# A helical minibinder against a DUF3368 domain-containing protein

The binder covered a mixed surface on its target, a DUF3368 domain-containing protein from unclassified Candidatus Altiarchaeales. Leucines and a valine from the target's helices formed a hydrophobic patch, with exposed backbone beside it and charged side chains around the edges.

Target sequence: MAVACNSSPLIAMSKIGLLDILKSYFKEVYISEAVYNEVVIDGGDLFGATEVRKACWIKTRKVRNKAAVNALCMSIHKGEAETIILADELNADLVVMDDLYGKHAAQEMGLKAIGTLGILVKAASDDKINLPDTLGRLRSSGFWISDELYDGLLEL

Starting binder sequence, 63 residues: MKELLEKFKKLIKQFPDTKEKKKMKKVYKIWKVIKKFVKNEEDKENAEMDLEWEIALYEKKLQ

Modelled complex:
Amino acid sequence: MAVACNSSPLIAMSKIGLLDILKSYFKEVYISEAVYNEVVIDGGDLFGATEVRKACWIKTRKVRNKAAVNALCMSIHKGEAETIILADELNADLVVMDDLYGKHAAQEMGLKAIGTLGILVKAASDDKINLPDTLGRLRSSGFWISDELYDGLLEL
Amino acid sequence: MKELLEKFKKLIKQFPDTKEKKKMKKVYKIWKVIKKFVKNEEDKENAEMDLEWEIALYEKKLQ
Repeated sequence: MAVACNSSPLIAMSKIGLLDILKSYFKEVYISEAVYNEVVIDGGDLFGATEVRKACWIKTRKVRNKAAVNALCMSIHKGEAETIILADELNADLVVMDDLYGKHAAQEMGLKAIGTLGILVKAASDDKINLPDTLGRLRSSGFWISDELYDGLLEL
Repeated sequence: MKELLEKFKKLIKQFPDTKEKKKMKKVYKIWKVIKKFVKNEEDKENAEMDLEWEIALYEKKLQ
């Protein structure tokens, strides 16, 4: 299954050392030039940028339909717009992104959308990760999770 | 979220008692905790989209 991935899931997964989880679930992972610039160029030497730059299995592609991207940019960020249009051009049926409004835009284009949390829950169910430990590391890296949710998951 | 979890619970019953059913029960427990403690309406809706995707994966495994 091929997917197009936005910046937030890439950064989150890279920061916690789980970028390879994407490779384990998706045969081909594509990112747009806007996403590459945001994660790798703007990230510089941050740990997220380095791991994505080294991941040869993440393929960067130029989005061809720039008019469609511009239309979506009226309501969502460029990285999200490029991710959606790239998925459409690749005939993929799934995008990976965390923003609710980006996910809604993907649905309106006939795509399925999943975020970091959904991927991590699936990885936990497959015994690939310890979910409370992983979410704890996400919180430490700046990903907001309430104390109540975190404590509730620890007791599982 | 309540309707999706009820849908998932019914789906679990349709699976034979295998490793797959055990995984589904673990997933169900995780999403129940998420439902209990996610208060923000945007976060709830966002989580529901992820749960919908996971339910769809298991639905495909049946047929």

All structures and binding outcomes here were computed predictions, and none was measured experimentally.

The binder's second helix laid Ile30, Trp31, Val33, Ile34 and Phe37 across the patch around target Val121, Leu149 and Leu156. Its third helix ran from target Leu100 past Lys103 and Gly118 to Lys122. Each trial applied one or more mutations to the running best binder, initially the starting design, and these were carried forward only if the prediction improved.

## The hydrophobic patch and the backbone beside it

Trial 1 put threonine in place of Ile30, which rested against target Val121, Leu131 and Leu156. Predicted affinity was essentially unchanged, and isoleucine stayed. Threonine no longer reached Leu131 but still met the other two, which apparently sufficed.

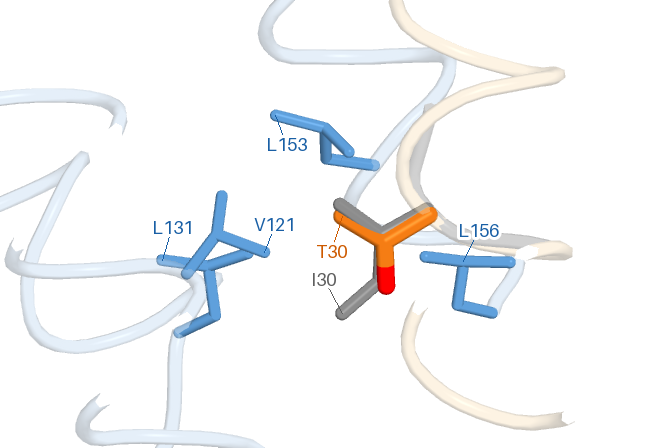
Threonine (orange) in place of Ile30 (gray), with target Val121, Leu131, Leu153 and Leu156 (blue). Only one of the repeated predictions is pictured each time, with dashes for its possible hydrogen bonds; the discussion ignores those that don't recur across predictions.

Trial 2 placed phenylalanine in place of Asp50. The aspartate formed a salt bridge with target Lys103, lay against Ile114 and hydrogen-bonded to the backbone of Gly115 and Gly118. Predicted affinity fell sharply, and the mutation was dropped. The binder could not be placed reliably, so no new contacts could be read. A bulky ring probably suited this polar site poorly, since it could replace none of those bonds.

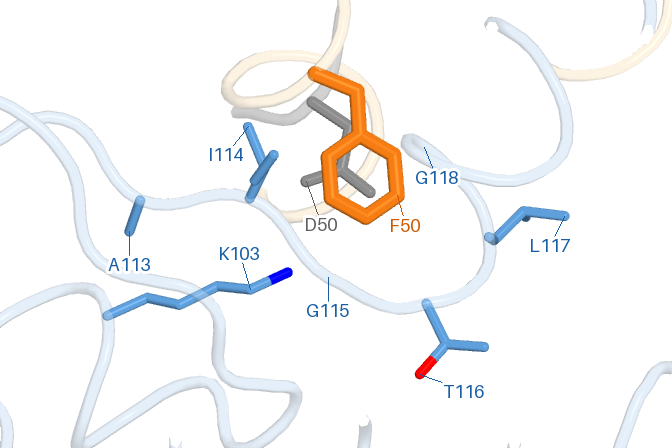
Phenylalanine in place of Asp50, with target Lys103 and Ala113 through Gly118.

Trial 3 combined glutamate in place of Met49, tryptophan in place of Asp50 and glutamate in place of Lys60. Met49 touched target Lys103 and Gln107, Asp50 held its polar network, and Lys60 had no lasting partner. The variant was predicted to bind more weakly and was set aside. Glu49 bonded to both of methionine's neighbours, while Trp50 reached target Leu117, Val121 and Leu149, and the binder shifted. The added packing may not have repaid the lost backbone bonds, though no mutation was isolated.

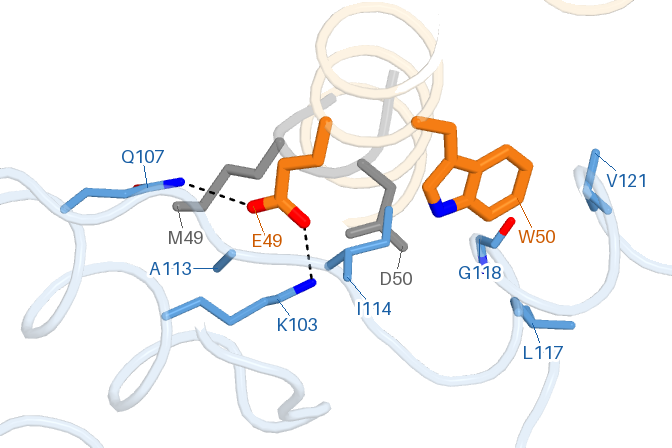
Tryptophan in place of Asp50 and glutamate in place of Met49, near target Lys103, Gln107, Leu117 and Val121.

Trial 4 introduced asparagine in place of Glu54, which only grazed target Val121, Lys122 and Ser125. Predicted affinity rose, making this the running best. Asn54 hydrogen-bonded to the backbone of target Gly118, and binder Trp31 and Ile34 gained contact with target Leu117. A shorter, neutral side chain may have let the helices settle more closely.

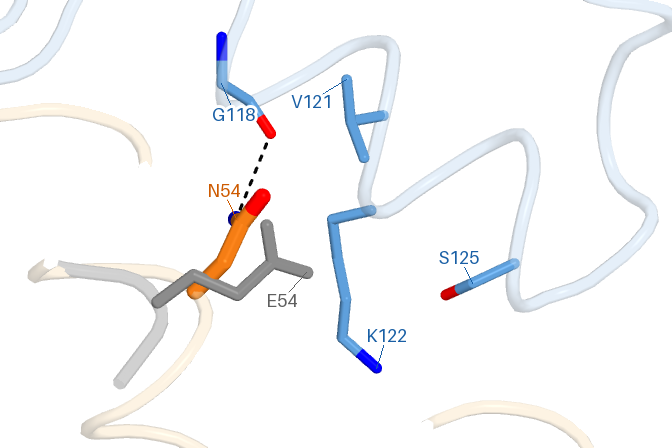
Asparagine in place of Glu54, with target Gly118, Val121, Lys122 and Ser125.

## The polar edges

Trial 5 paired isoleucine in place of Lys23 with isoleucine in place of Val38. Lys23, on the second helix, touched target Ser125 and formed a salt bridge with Asp126, while Val38 sat in a loop without a regular partner. The pair was predicted to weaken binding and was discarded. Ile23 kept only the Ser125 contact, and Ile38 gained none. The cost could have come from lost polarity at this edge or from extra bulk in the loop.

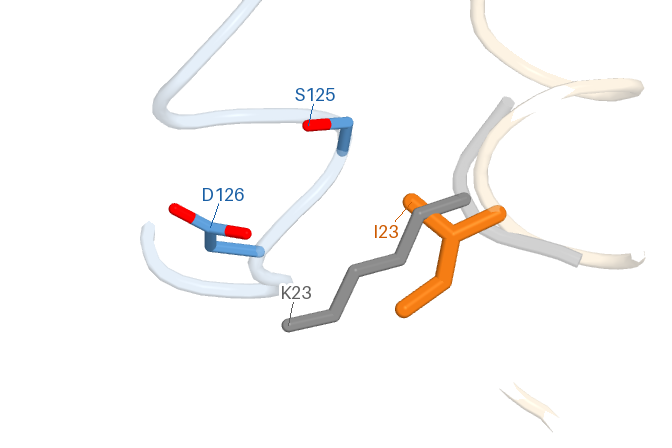
Isoleucine in place of Lys23, with target Ser125 and Asp126.

Trial 6 tested isoleucine in place of Asn46, a third-helix residue that touched target Leu100 and hydrogen-bonded to Lys103 and the backbone of Asp98. Predicted affinity fell, so asparagine stayed. Ile46 retained the Leu100 contact and the bond from its own backbone to Lys103. Its side chain could make no hydrogen bonds, a likely cause of the decline.

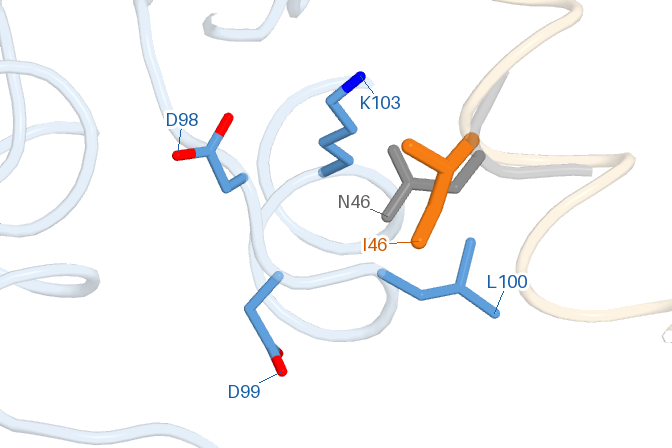
Isoleucine in place of Asn46, with target Asp98, Leu100 and Lys103.

Trial 7 put glutamine in place of Lys23, the salt-bridge partner of target Asp126. Predicted binding held level, and the running best stood. Gln23 touched target Ser125 and hydrogen-bonded to Asp126, suggesting that a positive charge was dispensable here.

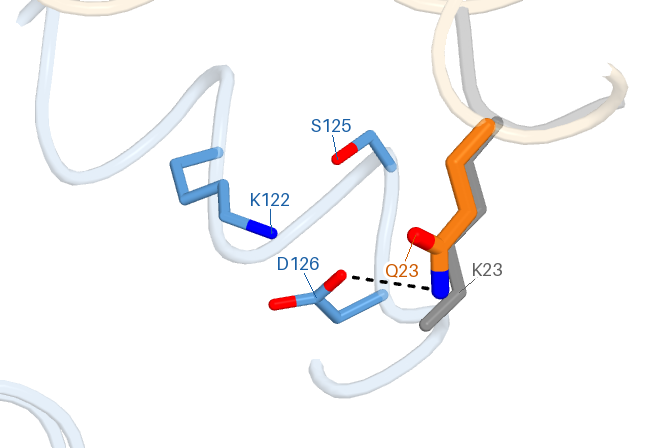
Glutamine in place of Lys23, with target Lys122, Ser125 and Asp126.

Trial 8 brought histidine in place of Lys26 and lysine in place of Asn46. Lys26 bonded to the backbone of target Ala124 and paired with Asp127, while Asn46 linked target Asp98 and Lys103. The design was predicted to bind far more weakly and was dropped. His26 merely brushed target Leu156, and Lys46 lost asparagine's side-chain bonds while bringing a positive charge near target Lys103. Disruption at either site could have contributed.

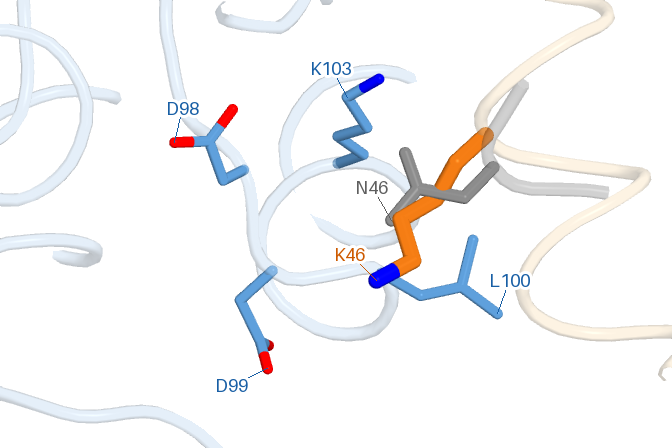
Lysine in place of Asn46, with target Asp98, Leu100 and Lys103.

Trial 9 used serine in place of both Glu45, which leaned on target Leu100, and Asn54, which bonded to target Gly118. Predicted affinity fell, and neither was kept. Ser45 still met Leu100, but Ser54 had no persistent contact, and binder Trp31 parted from target Leu117. Position 54 therefore seemed the likelier cause, with serine perhaps too short.

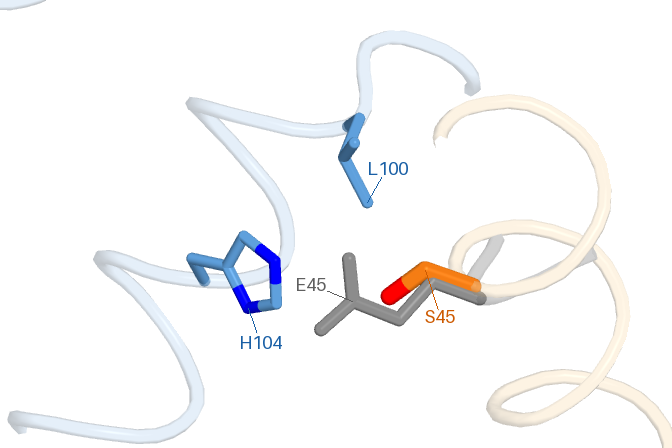
Serine in place of Glu45, with target Leu100 and His104.

## The target's strands and C-terminal region

Trial 10 placed threonine in place of Trp53, whose ring lay against target Phe26, Ile114, Gly118 and Ile119. Predicted affinity hardly moved, and tryptophan remained. Thr53 touched target Ala113 and Ile114 and hydrogen-bonded to the Ala113 backbone. That bond to the strand plausibly offset the lost aromatic packing.

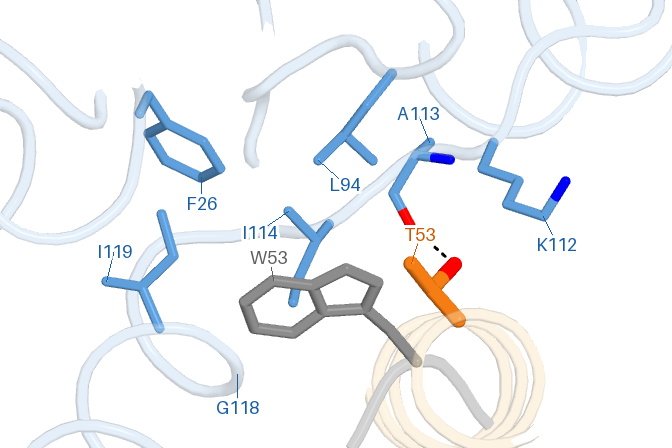
Threonine in place of Trp53, with target Phe26, Ala113, Ile114 and Ile119.

Trial 11 tried isoleucine in place of Lys29, which only skimmed target Leu156. The variant was predicted to bind about as tightly and was not adopted. Ile29 made the same glancing contact, probably too remote for a hydrophobic side chain to help.

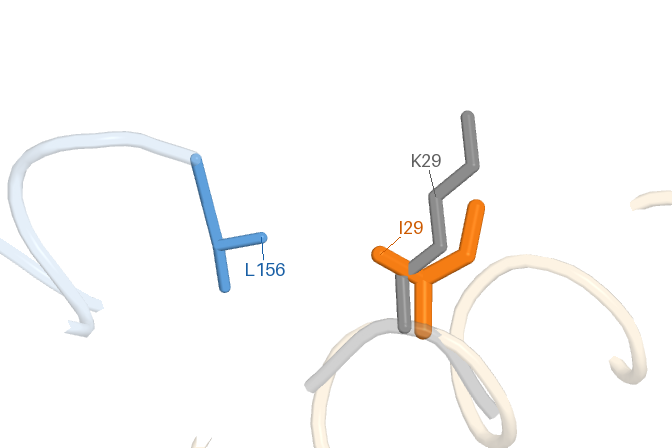
Isoleucine in place of Lys29, with target Leu156.

Trial 12 combined glutamate in place of Asp43 with leucine in place of Ala47, third-helix positions that had no consistent target contact. The pair was predicted to strengthen binding and entered the running best. Glu43 lay against target Trp144 and Leu149 and hydrogen-bonded to the side chain and backbone of Ser146. Leu47 reached target Leu117. Both longer side chains seemed to span gaps, although their contributions could not be separated.

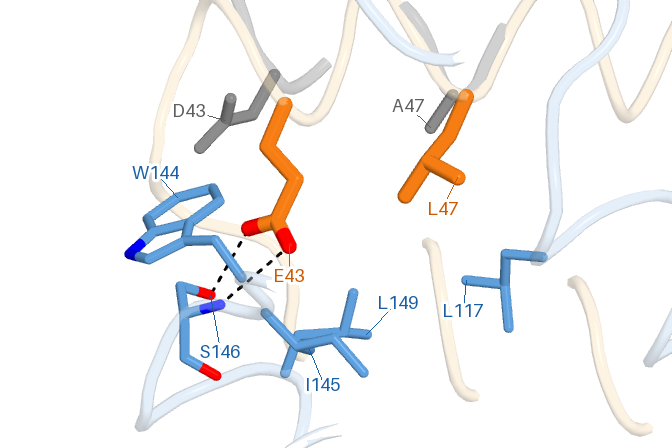
Glutamate in place of Asp43 and leucine in place of Ala47, with target Leu117, Trp144, Ser146 and Leu149.

## The binder's third helix and the neighbouring rim

Trial 13 put glutamine in place of Glu43, glutamine in place of Met49 and asparagine in place of Asp50. Glu43 engaged the target's Trp144 loop, Met49 touched target Lys103, His104 and Gln107, and Asp50 bridged target Lys103, Gly115 and Gly118. Predicted affinity fell steeply, and all three were rejected. Gln43 scarcely reached Trp144, while Gln49 hydrogen-bonded to Gln107. Asn50 kept the Gly115 bond but lost the salt bridge and the Gly118 bond. Loosening two polar sites together may have explained the drop.

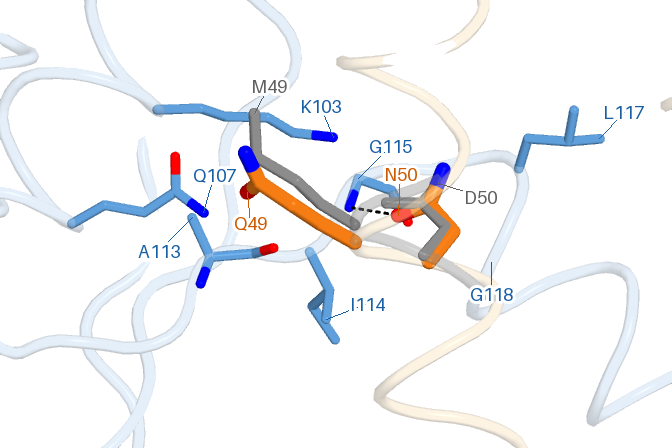
Asparagine in place of Asp50 and glutamine in place of Met49, with target Lys103, Gln107, Gly115 and Gly118.

Trial 14 paired glutamine in place of Lys23, the partner of target Asp126, with valine in place of Met49, which lay on target Lys103, His104 and Gln107. Predicted binding was much the same, and neither was retained. Gln23 made only faint contact, while Val49 exchanged target His104 for Ala113. Both positions appeared tolerant.

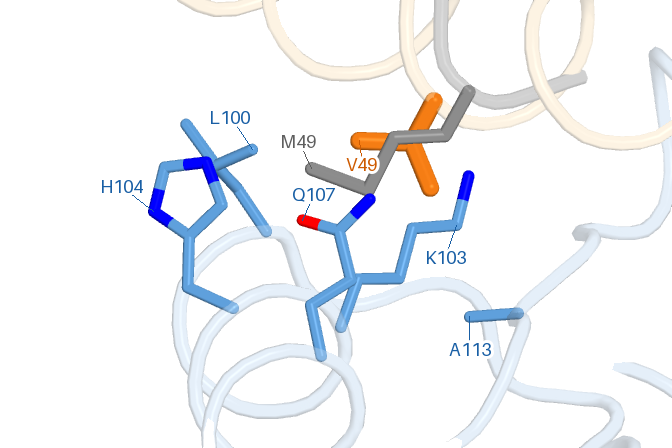
Valine in place of Met49, with target Lys103, His104, Gln107 and Ala113.

Trial 15 tested serine in place of Asn46, which still engaged target Asp98, Leu100 and Lys103. Predicted affinity stayed level, leaving asparagine in the running best. Ser46 kept only the backbone and side-chain hydrogen bonds to Lys103. Isoleucine and lysine had both lacked that side-chain bond, so it may have mattered more than the bond to Asp98.

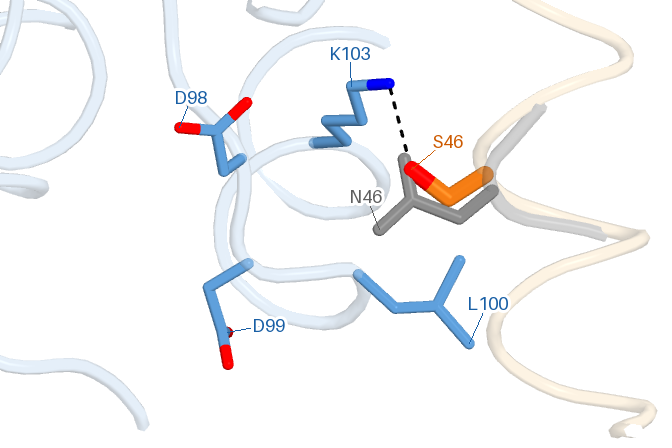
Serine in place of Asn46, with target Asp98, Leu100 and Lys103.

Trial 16 introduced arginine in place of Lys22, methionine in place of Val27 and threonine in place of Trp53. Lys22 had no stable contact, Val27 grazed target Val121 and Ser125, and Trp53 covered the surface around target Phe26, Leu94 and Ile114. The design was predicted to bind more tightly and became the running best. Arg22 found no partner, Met27 reached target Lys122 and Ser125, and Thr53 again bonded to target Ala113. Binder Tyr58 gained a hydrogen bond to target Lys122, while binder Lys23 lost its salt bridge and Asn54 its backbone partner. Threonine alone had been neutral in an earlier design, so methionine's reach or the combination may have been responsible.

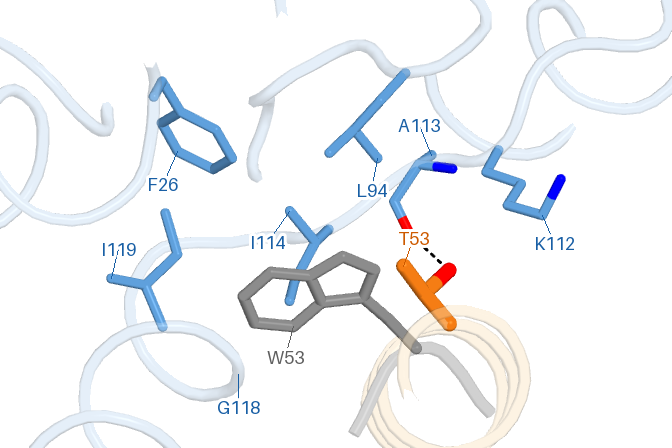
Threonine in place of Trp53, with target Leu94, Lys112, Ala113 and Ile114.

Trial 17 combined tyrosine in place of Lys23, now simply touching target Asp126, with asparagine in place of Asp50, still bonded to target Lys103, Gly115 and Gly118. Predicted affinity showed no real change, and neither was kept. Tyr23 lay against target Ser125 and Asp126, and Asn50 hydrogen-bonded to Lys103 and the Gly115 backbone. A neutral amide thus seemed workable here, which cast suspicion on the loss of Glu43 in trial 13 without proving it responsible.

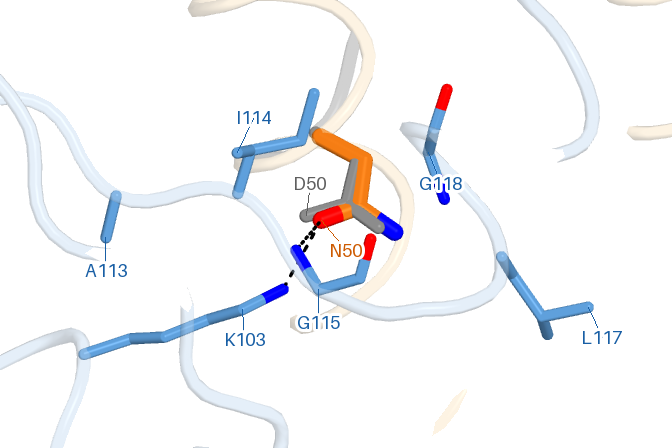
Asparagine in place of Asp50, with target Lys103, Ile114, Gly115 and Gly118.

## The whole interface

The best design came from trial 16. It carried Arg22, Met27, Glu43, Leu47, Thr53 and Asn54, had a confidently modelled interface, and was predicted to bind far more tightly than the start.

Final binder sequence: MKELLEKFKKLIKQFPDTKEKRKMKKMYKIWKVIKKFVKNEEEKENLEMDLETNIALYEKKLQ

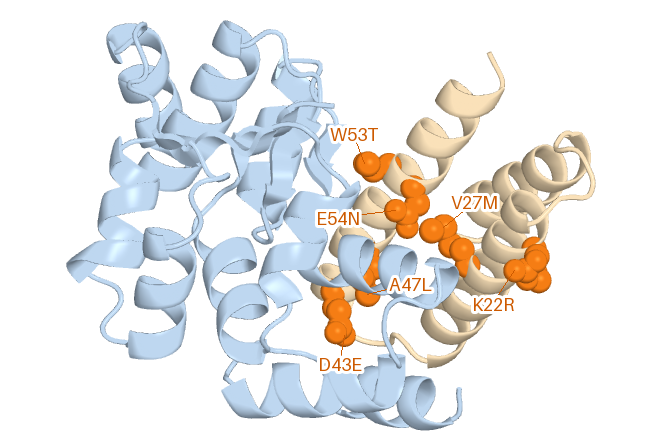
The final complex, with the target pale blue, the binder pale orange and side chains that differ from the start as orange spheres.

The predictions favored a hydrophobic second helix beside a third helix rich in hydrogen bonds. Binder Ile30, Trp31, Val33, Ile34 and Phe37 covered the hydrophobic patch, although only position 30 was varied. Position 50 favored aspartate, or in one setting asparagine, to link target Lys103 with the backbone near Gly115. Position 46 favored a small polar partner for the same lysine, either asparagine or serine.

Predicted gains came with asparagine at binder position 54, with glutamate at 43 and leucine at 47 together, and with the set that included methionine at 27. Binder Lys26 looked worth keeping opposite target Asp127, though it was never tested alone. Positions 23, 29, 49 and 53 allowed some variety. The predictions argued against aromatic rings at 50, isoleucine or lysine at 46, and combinations that stripped polar contacts from several sites at once.